The target is a halobacterial output domain-containing protein from Halobacteria, possibly a single domain of it. Its site is a largely helical surface with an acidic stretch beside hydrophobic and aromatic side chains. The binder is an antibody Fv, and each chain is numbered sequentially rather than by an antibody scheme.

Target: MSPSTNGLDEDDRVGYDPTTNTYHNQIAREDSDSLCVTIIMTVSAVTGQEPYAMEPLYSVLDPDALEACILHERKDSVQVSFSYEGCTVTIAGSGEITVQPEK

Starting heavy (VH) and light (VL) chains: VH: EVQLVESGGGLVQPGGSLRLSCAASGFTFSDRITHWVRQSPGKGLEWVARINAEYDIIRYADSVKGRFTISADTSKNTAYLQMNSLRAEDTAIYYCSRSNIAPGYALDYWGQGTLVTVSS VL: DIQMTQSPILLSASVGDRVTITCRASQDVIYNLAWYQQRTNGSPRLLIYSISNLASGVPSRFSGSRSGTDFTLTISSLQPEDIADYYCQQSNNYPYTFGAGTKVEIK

Predicted structure:
Amino acid sequence: MSPSTNGLDEDDRVGYDPTTNTYHNQIAREDSDSLCVTIIMTVSAVTGQEPYAMEPLYSVLDPDALEACILHERKDSVQVSFSYEGCTVTIAGSGEITVQPEK
Amino acid sequence: EVQLVESGGGLVQPGGSLRLSCAASGFTFSDRITHWVRQSPGKGLEWVARINAEYDIIRYADSVKGRFTISADTSKNTAYLQMNSLRAEDTAIYYCSRSNIAPGYALDYWGQGTLVTVSS
Amino acid sequence: DIQMTQSPILLSASVGDRVTITCRASQDVIYNLAWYQQRTNGSPRLLIYSISNLASGVPSRFSGSRSGTDFTLTISSLQPEDIADYYCQQSNNYPYTFGAGTKVEIK
């Protein structure tokens, strides 16, 4: 798995950290409408799967519960982790989304 | 048996207010998401608002933001739509409907609707 | 807002015919696409959720499919009780939006 970020799309917000083999995205606290879509698109970028072929996110977790836990809480130390499409997905209270392939 | 019954519709002048109620039965109200959807001959079906009463997650269509307020009273198994500053284009049949976290917030049950007419 | 463009607006068919209704989304809606049936003087009824899953109690003659941003509702053998209006709906982005509807009648 070797995603290319070089020279392709300046608007691409998925970053790659080679020291931890993790992919990163961010959602603003005021942009809660895009939380689930951002998770799906970030994992899609990591796995190469088309979003419509992925398991629906709501079959893995309750999206309203996730939003309530992460976006309505004021704690940056709070995070939620779950498995989705062969990746470990971690979402922090700061809005940071971290995706790590599970191999 | 799952039932949703809307009430509170009627004739109102532009700028007026109405409060719609949606009485639910046959399921645990707080485990579901309640939606308001309206239907008019000119615009067809139009999603208006939703509420998850368990987590207080609320969303509105842009056309009603600032004028309409969705709320719920789980002890009465009832959702409400407070409609203020009504306009002629708000004239529609208002349906209450339900979804759950699966499958993708599809609206699996609908009430019979209540008519709101905004006319001078 | 995501526009949902439905075609045809009116469809006349005979009992037993295969009927196809198309809905085009103006942008990707992933799997967040549903179909509803509304009979005259009735409320909408969920037929299909997540593109292709039949809702509880919906006859197997109904099916849904996708090709890109084009979504299709198919009735494999039209029955008299299928006379209704049919709507697609996306729930990928707020506001949720519906197609303008397709009226199915028997001729």

All structures, and all verdicts on whether binding rises, falls or holds, come from computation rather than measurement. Below, binder residues are marked heavy or light, and unmarked residues belong to the target.

In the starting design, CDR-H2 faces the acidic stretch. Heavy Arg50 and heavy Asn52 engage Asp64, while heavy Arg59 forms salt bridges with Asp33 and Glu67. CDR-H3 lies against Tyr58 and Asp62, CDR-L1 covers the patch around Ile40 and Pro51, and light Arg66, in the framework, touches Tyr52. This is the initial working design, and each mutant is built from and compared with the working design of the moment.

With heavy I57N, R59I and Y105N, predicted binding is greatly reduced. Heavy Ile57 lies against Asp64 and Glu67, heavy Arg59 adds a hydrogen bond to Ser32 to its salt bridges, and heavy Tyr105 grazes Pro63 and Asp64. The mutant cannot be placed reliably, so its contacts are unknown. Isoleucine cannot replace the arginine's charge pairing, which may contribute.

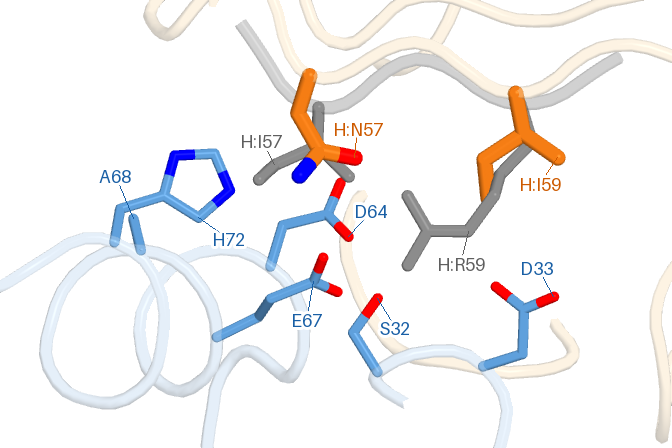
Heavy I57N and R59I overlaid on the earlier pose near Asp33, Asp64 and Glu67, with old side chains gray, new ones orange and target residues blue. These views use one predicted model apiece and draw its polar contacts as dashes; the text follows the consensus of the predictions, so the two can differ.

The mutant carrying light I30F, S50P and Y94G scores far below the working design and has no dependable binding mode. In the working design, light Ile30 fits against Ile40, Met41 and Pro51, light Ser50 hydrogen-bonds to Tyr58, and light Tyr94 touches Asp33. A bulkier ring, a lost hydroxyl and a deleted side chain could each disturb one light-chain loop.

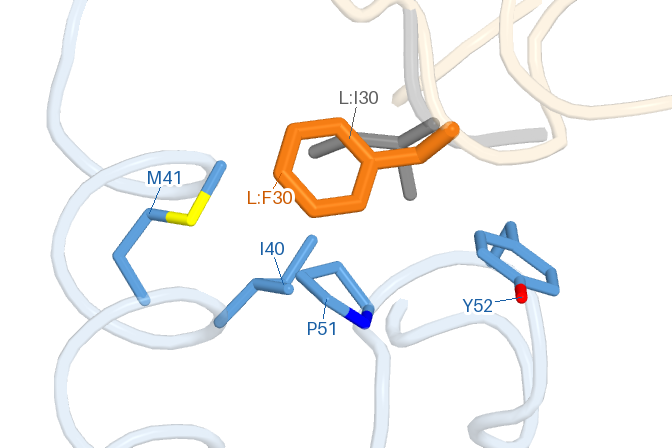
Light I30F overlaid on the earlier pose beside Ile40, Met41 and Pro51.

Heavy R50P, Y55V and I101E are predicted to destabilize the complex severely, leaving its geometry uncertain. Proline cannot make the salt bridge from heavy Arg50 to Asp64, and valine is much smaller than heavy Tyr55, which covers Asp64, Ala65 and Ala68. Glutamate also brings negative charge to where heavy Ile101 meets Asp62, a plausible source of repulsion.

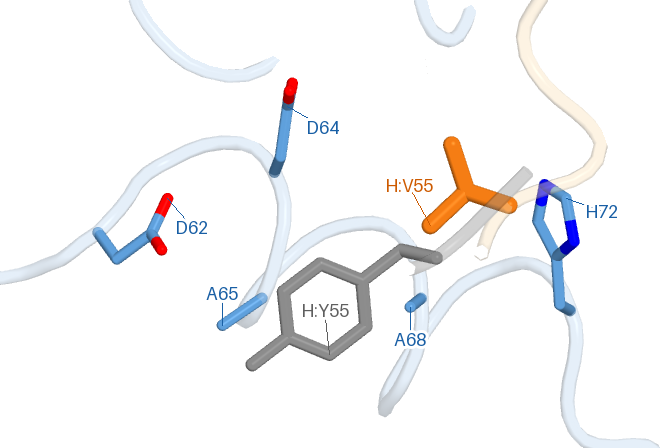
Heavy Y55V overlaid on the earlier pose beside Asp64, Ala65 and Ala68.

With light N92L and N93L, predicted binding is greatly improved, and the mutant becomes the working design. Of these CDR-L3 asparagines, light Asn92 only brushes Val37 and light Asn93 has no lasting contact. Light Leu92 now rests against Val37, with light Leu93 at the edge of Val37 and Asp33. Covering a hydrophobic valine with leucines instead of polar amides probably explains the gain. Elsewhere, heavy Ile101 replaces heavy Pro103 against Tyr58, and light Tyr31 leaves Ile40.

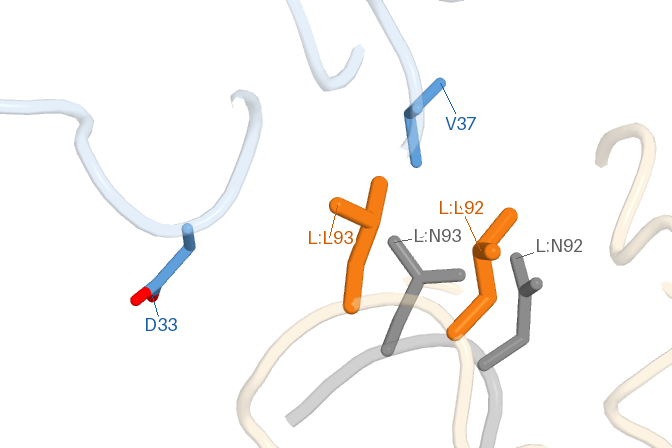
Light N92L and N93L with Asp33 and Val37.

A mutant combining heavy Y55F with light D28Q and I30T is predicted to bind more weakly. Heavy Phe55 preserves the tyrosine's contacts, and light Gln28 reaches Met41, Pro51 and Tyr52, where the aspartate only skims Met41. However, light Thr30 keeps Pro51 but gives up Ile40 and Met41, and heavy Ile101 leaves Tyr58. The smaller, more polar threonine may cover the hydrophobic patch poorly, even though light Tyr31 returns to Ile40.

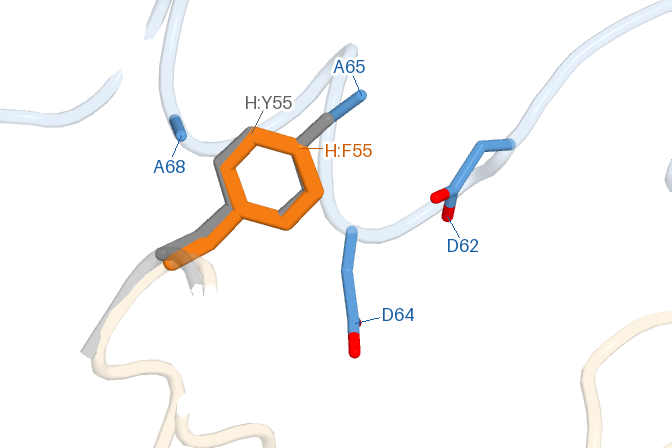
Heavy Y55F beside Asp64, Ala65 and Ala68.

Heavy Y55D and R59H with light Y31M sharply reduce predicted binding, and no reliable pose emerges. Aspartate replaces a ring next to Asp64 with a like charge, while the shorter, mostly neutral histidine is a poor substitute in the salt bridges of heavy Arg59. Methionine lacks the hydroxyl of light Tyr31, which here lies against Tyr52 and Pro56 and hydrogen-bonds to the Tyr52 backbone. Any of these could contribute.

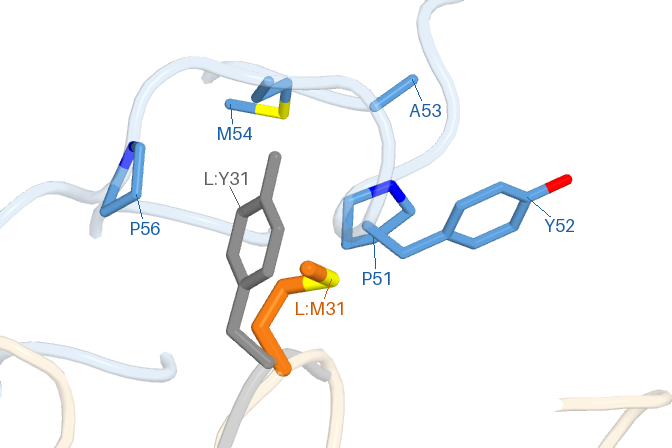
Light Y31M overlaid on the earlier pose near Tyr52 and Pro56.

Heavy I57V, I101K and P103S are predicted to stabilize the complex and are carried forward. Heavy Val57 retains Asp64 but loses the isoleucine's contacts with Glu67 and Ala68. Heavy Lys101 keeps Tyr58 and releases Asp62, heavy Ser103 loses the proline's faint touch on Tyr58, and heavy Tyr105 settles against that ring. Positive charge may suit this acidic surface, but the lysine forms no salt bridge, and no single mutation can be credited.

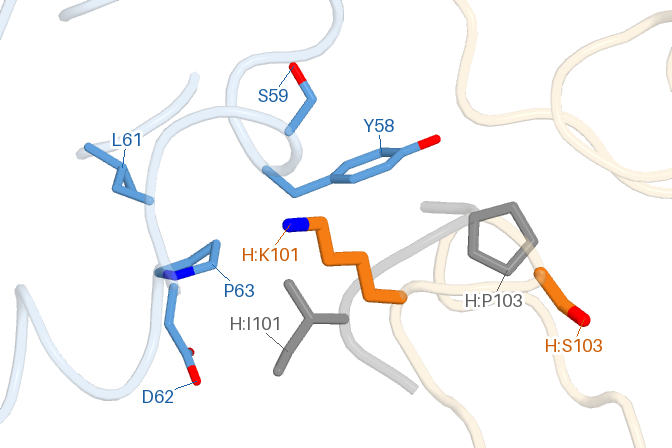
Heavy I101K and P103S near Tyr58, Asp62 and Pro63.

Introducing heavy D56N and A106G with light A55Q gives a mutant that scores far below the working design. None of these positions holds a steady target contact before or after. Heavy Lys101 nevertheless gives way to heavy Ala102 at Tyr58, suggesting an indirect effect, perhaps from a flexible glycine loosening CDR-H3.

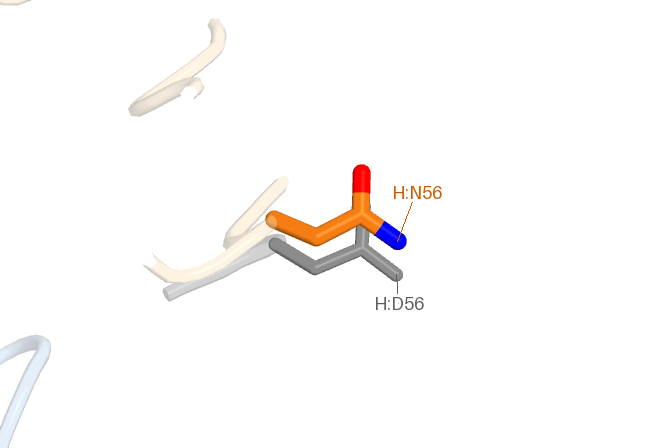
Heavy D56N, with no target residue close enough to draw.

With heavy T34I, D56N and A102S, predicted binding is essentially unchanged, and the working design is kept. Old and new side chains alike make no lasting contact with the target. Heavy D56N is tolerated in this company, so it is less likely to explain the preceding loss.

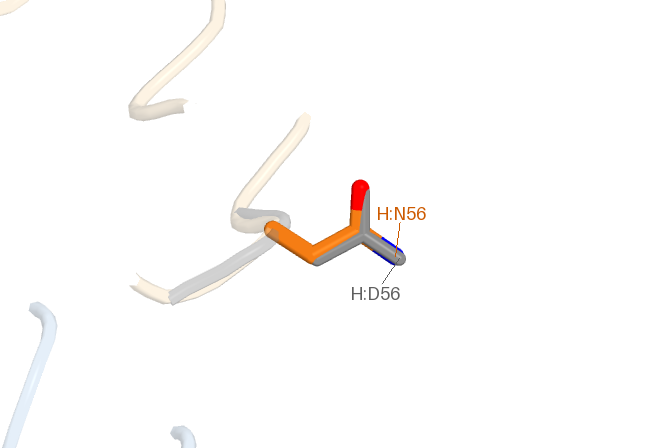
Heavy D56N, with no target residue within drawing range.

The light I30R, L93I and Y94F mutant is predicted to bind much more weakly. Light Arg30 keeps Ile40 and Pro51, loses Met41, and hydrogen-bonds to the backbone of Pro51, Met54 and Glu55. Light Ile93 only grazes Val37, which the leucine by now contacts fully, while light Phe94 sits closer to Asp33. Heavy Lys101 gains Asp62, but heavy Tyr105 leaves Tyr58 and light Tyr31 loses a hydrogen bond to the Leu57 backbone. The new polar contacts apparently fail to repay the disturbed packing.

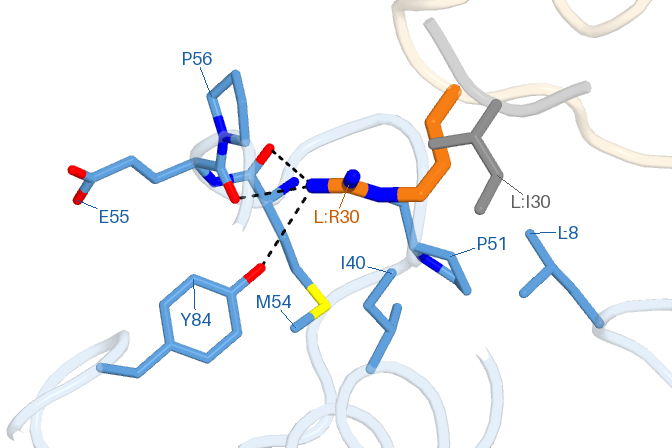
Light I30R among Ile40, Pro51, Met54 and Glu55.

For heavy F29I with A106G, predicted binding is strongly reduced. Neither position engages the target, yet heavy Ala102 again displaces heavy Lys101 from Tyr58, and heavy Glu54 comes close to the like-charged Asp62. The same exchange at Tyr58 in both A106G mutants suggests that heavy Ala106 supports the shape of CDR-H3, although the mutation is never tested alone.

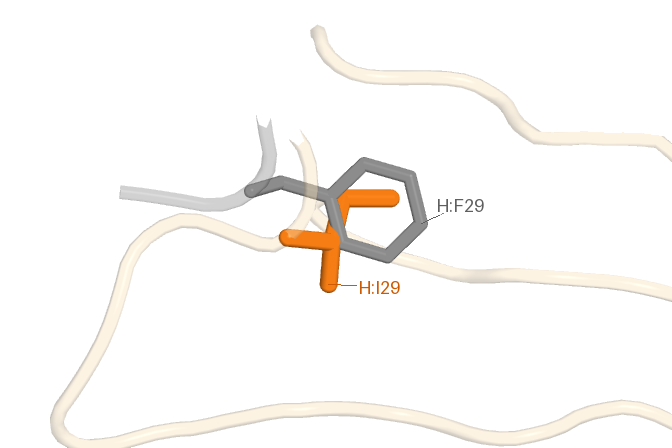
Heavy F29I, with no target residue near enough to show.

Heavy Y55V and K101T with light S50G score below the working design. Heavy Val55 reaches Asp64 and Ala65 but not Ala68. Heavy Thr101 meets Pro63 instead of Tyr58, light Gly50 loses the serine's marginal contact with Tyr58, and heavy Tyr105 also leaves it. Heavy Arg59 fits less closely against Asp33. Uncovering the Tyr58 ring is a plausible part of the cost.

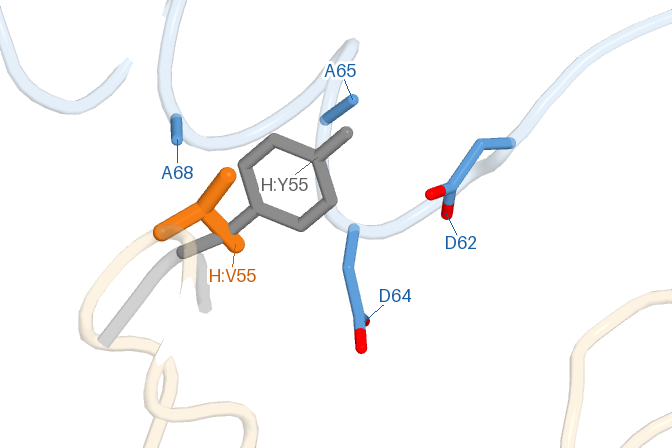
Heavy Y55V near Asp64, Ala65 and Ala68.

Combining heavy V57S with light Y31S and Y94Q leaves predicted binding about the same, and the mutations are not retained. Light Ser31 gives up the tyrosine's contacts with Pro56 and the Leu57 backbone, and merely brushes Tyr52. In exchange, heavy Ser57 adds a hydrogen bond to Asp64. Asp33 gains hydrogen bonds from light Tyr96 and the backbone of light Gln94, and sits against light Leu93 rather than heavy Arg59. These gains and losses may cancel.

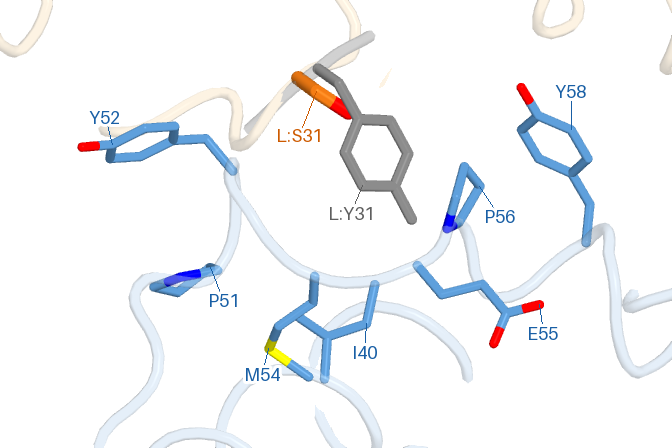
Light Y31S near Tyr52, Pro56 and Tyr58.

Heavy Y55A and Y105E with light L93E are predicted to destabilize the complex greatly, and the mutant cannot be positioned with confidence. Alanine removes the ring covering Asp64, Ala65 and Ala68, while glutamates replace the side chains resting on Tyr58 and Val37. Losing nonpolar contact while adding negative charge near an acidic target is probably unfavorable on both counts.

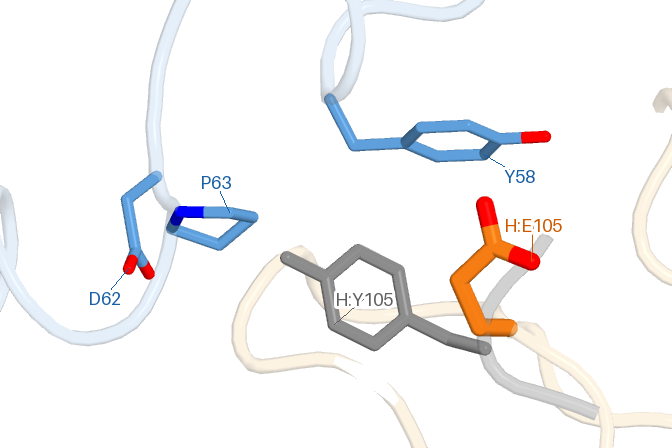
Heavy Y105E overlaid on the earlier pose near Tyr58, Asp62 and Pro63.

With heavy Y55F and R59S and light S50D, predicted binding is reduced. Heavy Phe55 keeps Asp64 and Ala65 but loses Ala68, and heavy Ser59 makes none of the arginine's contacts with Ser32, Asp33 and Glu67. Light Asp50 turns a marginal contact with Tyr58 into a hydrogen bond, and heavy Tyr105 gains Pro63. The lost salt bridges may outweigh these additions.

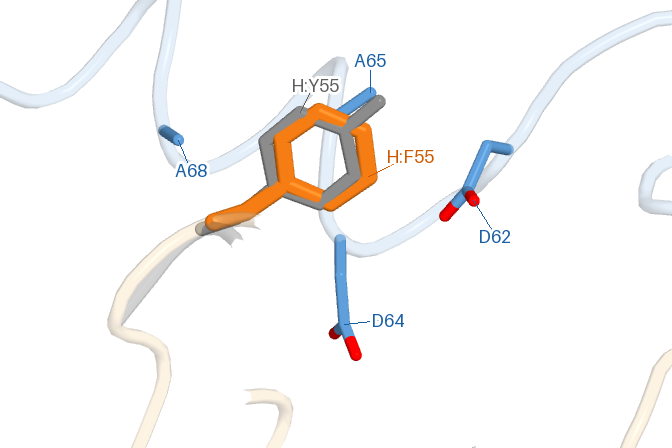
Heavy Y55F next to Asp64, Ala65 and Ala68.

The mutant with heavy R32Y and light N32S and S91N is predicted to bind more tightly and becomes the working design. None of these residues, in CDR-H1, CDR-L1 and CDR-L3 respectively, makes steady target contact before or after. The contacts do not explain the gain, which might reflect better support of the loops.

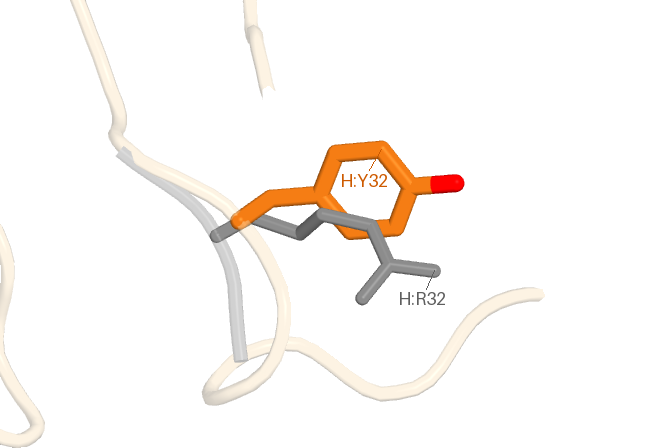
Heavy R32Y, with no target residue close enough to appear.

Heavy Y55R and R59N with light Q27L score far below the working design and yield no trustworthy pose. Light Gln27 has no lasting target contact to lose. The heavy mutations remove both the ring over Asp64, Ala65 and Ala68 and the charge pairing with Asp33 and Glu67. An arginine at heavy position 55 apparently cannot compensate, suggesting that the placement of positive charge matters.

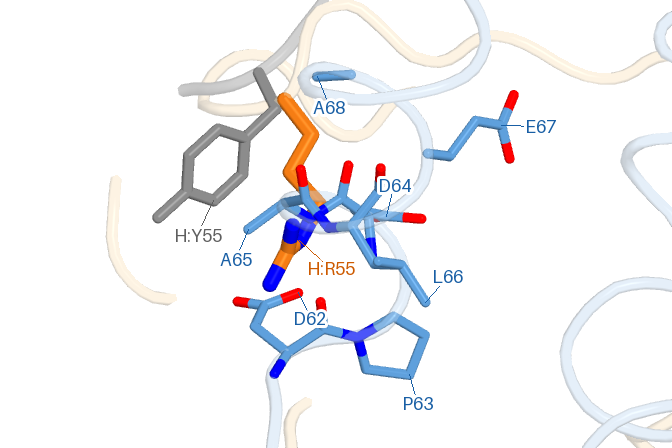
Heavy Y55R overlaid on the earlier pose near Asp64, Ala65, Glu67 and Ala68.

The best design overall carries heavy R32Y, I57V, I101K and P103S with light N32S, S91N, N92L and N93L. Its interface is modelled with confidence, and its predicted binding is greatly improved over the start.

Final sequences: VH: EVQLVESGGGLVQPGGSLRLSCAASGFTFSDYITHWVRQSPGKGLEWVARINAEYDVIRYADSVKGRFTISADTSKNTAYLQMNSLRAEDTAIYYCSRSNKASGYALDYWGQGTLVTVSS VL: DIQMTQSPILLSASVGDRVTITCRASQDVIYSLAWYQQRTNGSPRLLIYSISNLASGVPSRFSGSRSGTDFTLTISSLQPEDIADYYCQQNLLYPYTFGAGTKVEIK

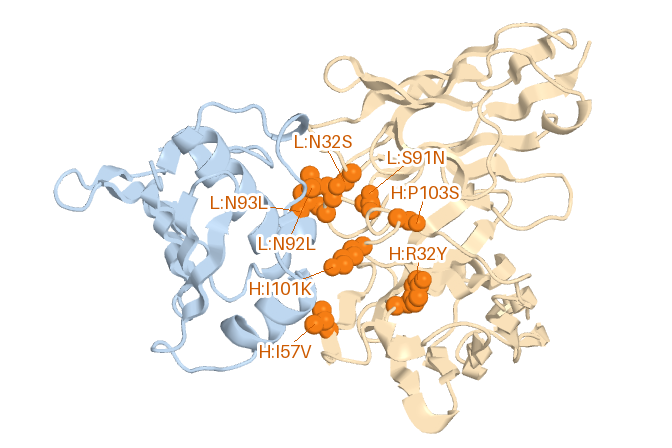
The final complex, with the target pale blue, the binder pale orange and side chains that differ from the start as orange spheres.

Because the mutations come in groups, preferences at single positions remain inferences. On the acidic stretch, the predictions favor heavy Arg50 and heavy Asn52 at Asp64, heavy Arg59 bridging Asp33 and Glu67, and heavy Tyr55 over Asp64, Ala65 and Ala68. Every mutant replacing heavy Arg59 or heavy Tyr55 scores lower, whereas heavy position 57 accepts a small valine or serine.

On the less polar surface, the predictions favor leucines at light positions 92 and 93 against Val37, the change that brings the largest gain. They also favor light Ile30 against Ile40, Met41 and Pro51, and the long chain of heavy Lys101 with the ring of heavy Tyr105 against Tyr58. Light Tyr31 contacts Pro56 and Leu57 but appears replaceable when other contacts compensate. The predictions argue against acidic residues at heavy positions 55, 101 and 105 or light position 93, against trading hydrophobic fit for hydrogen bonds at light position 30, and against glycine at heavy position 106.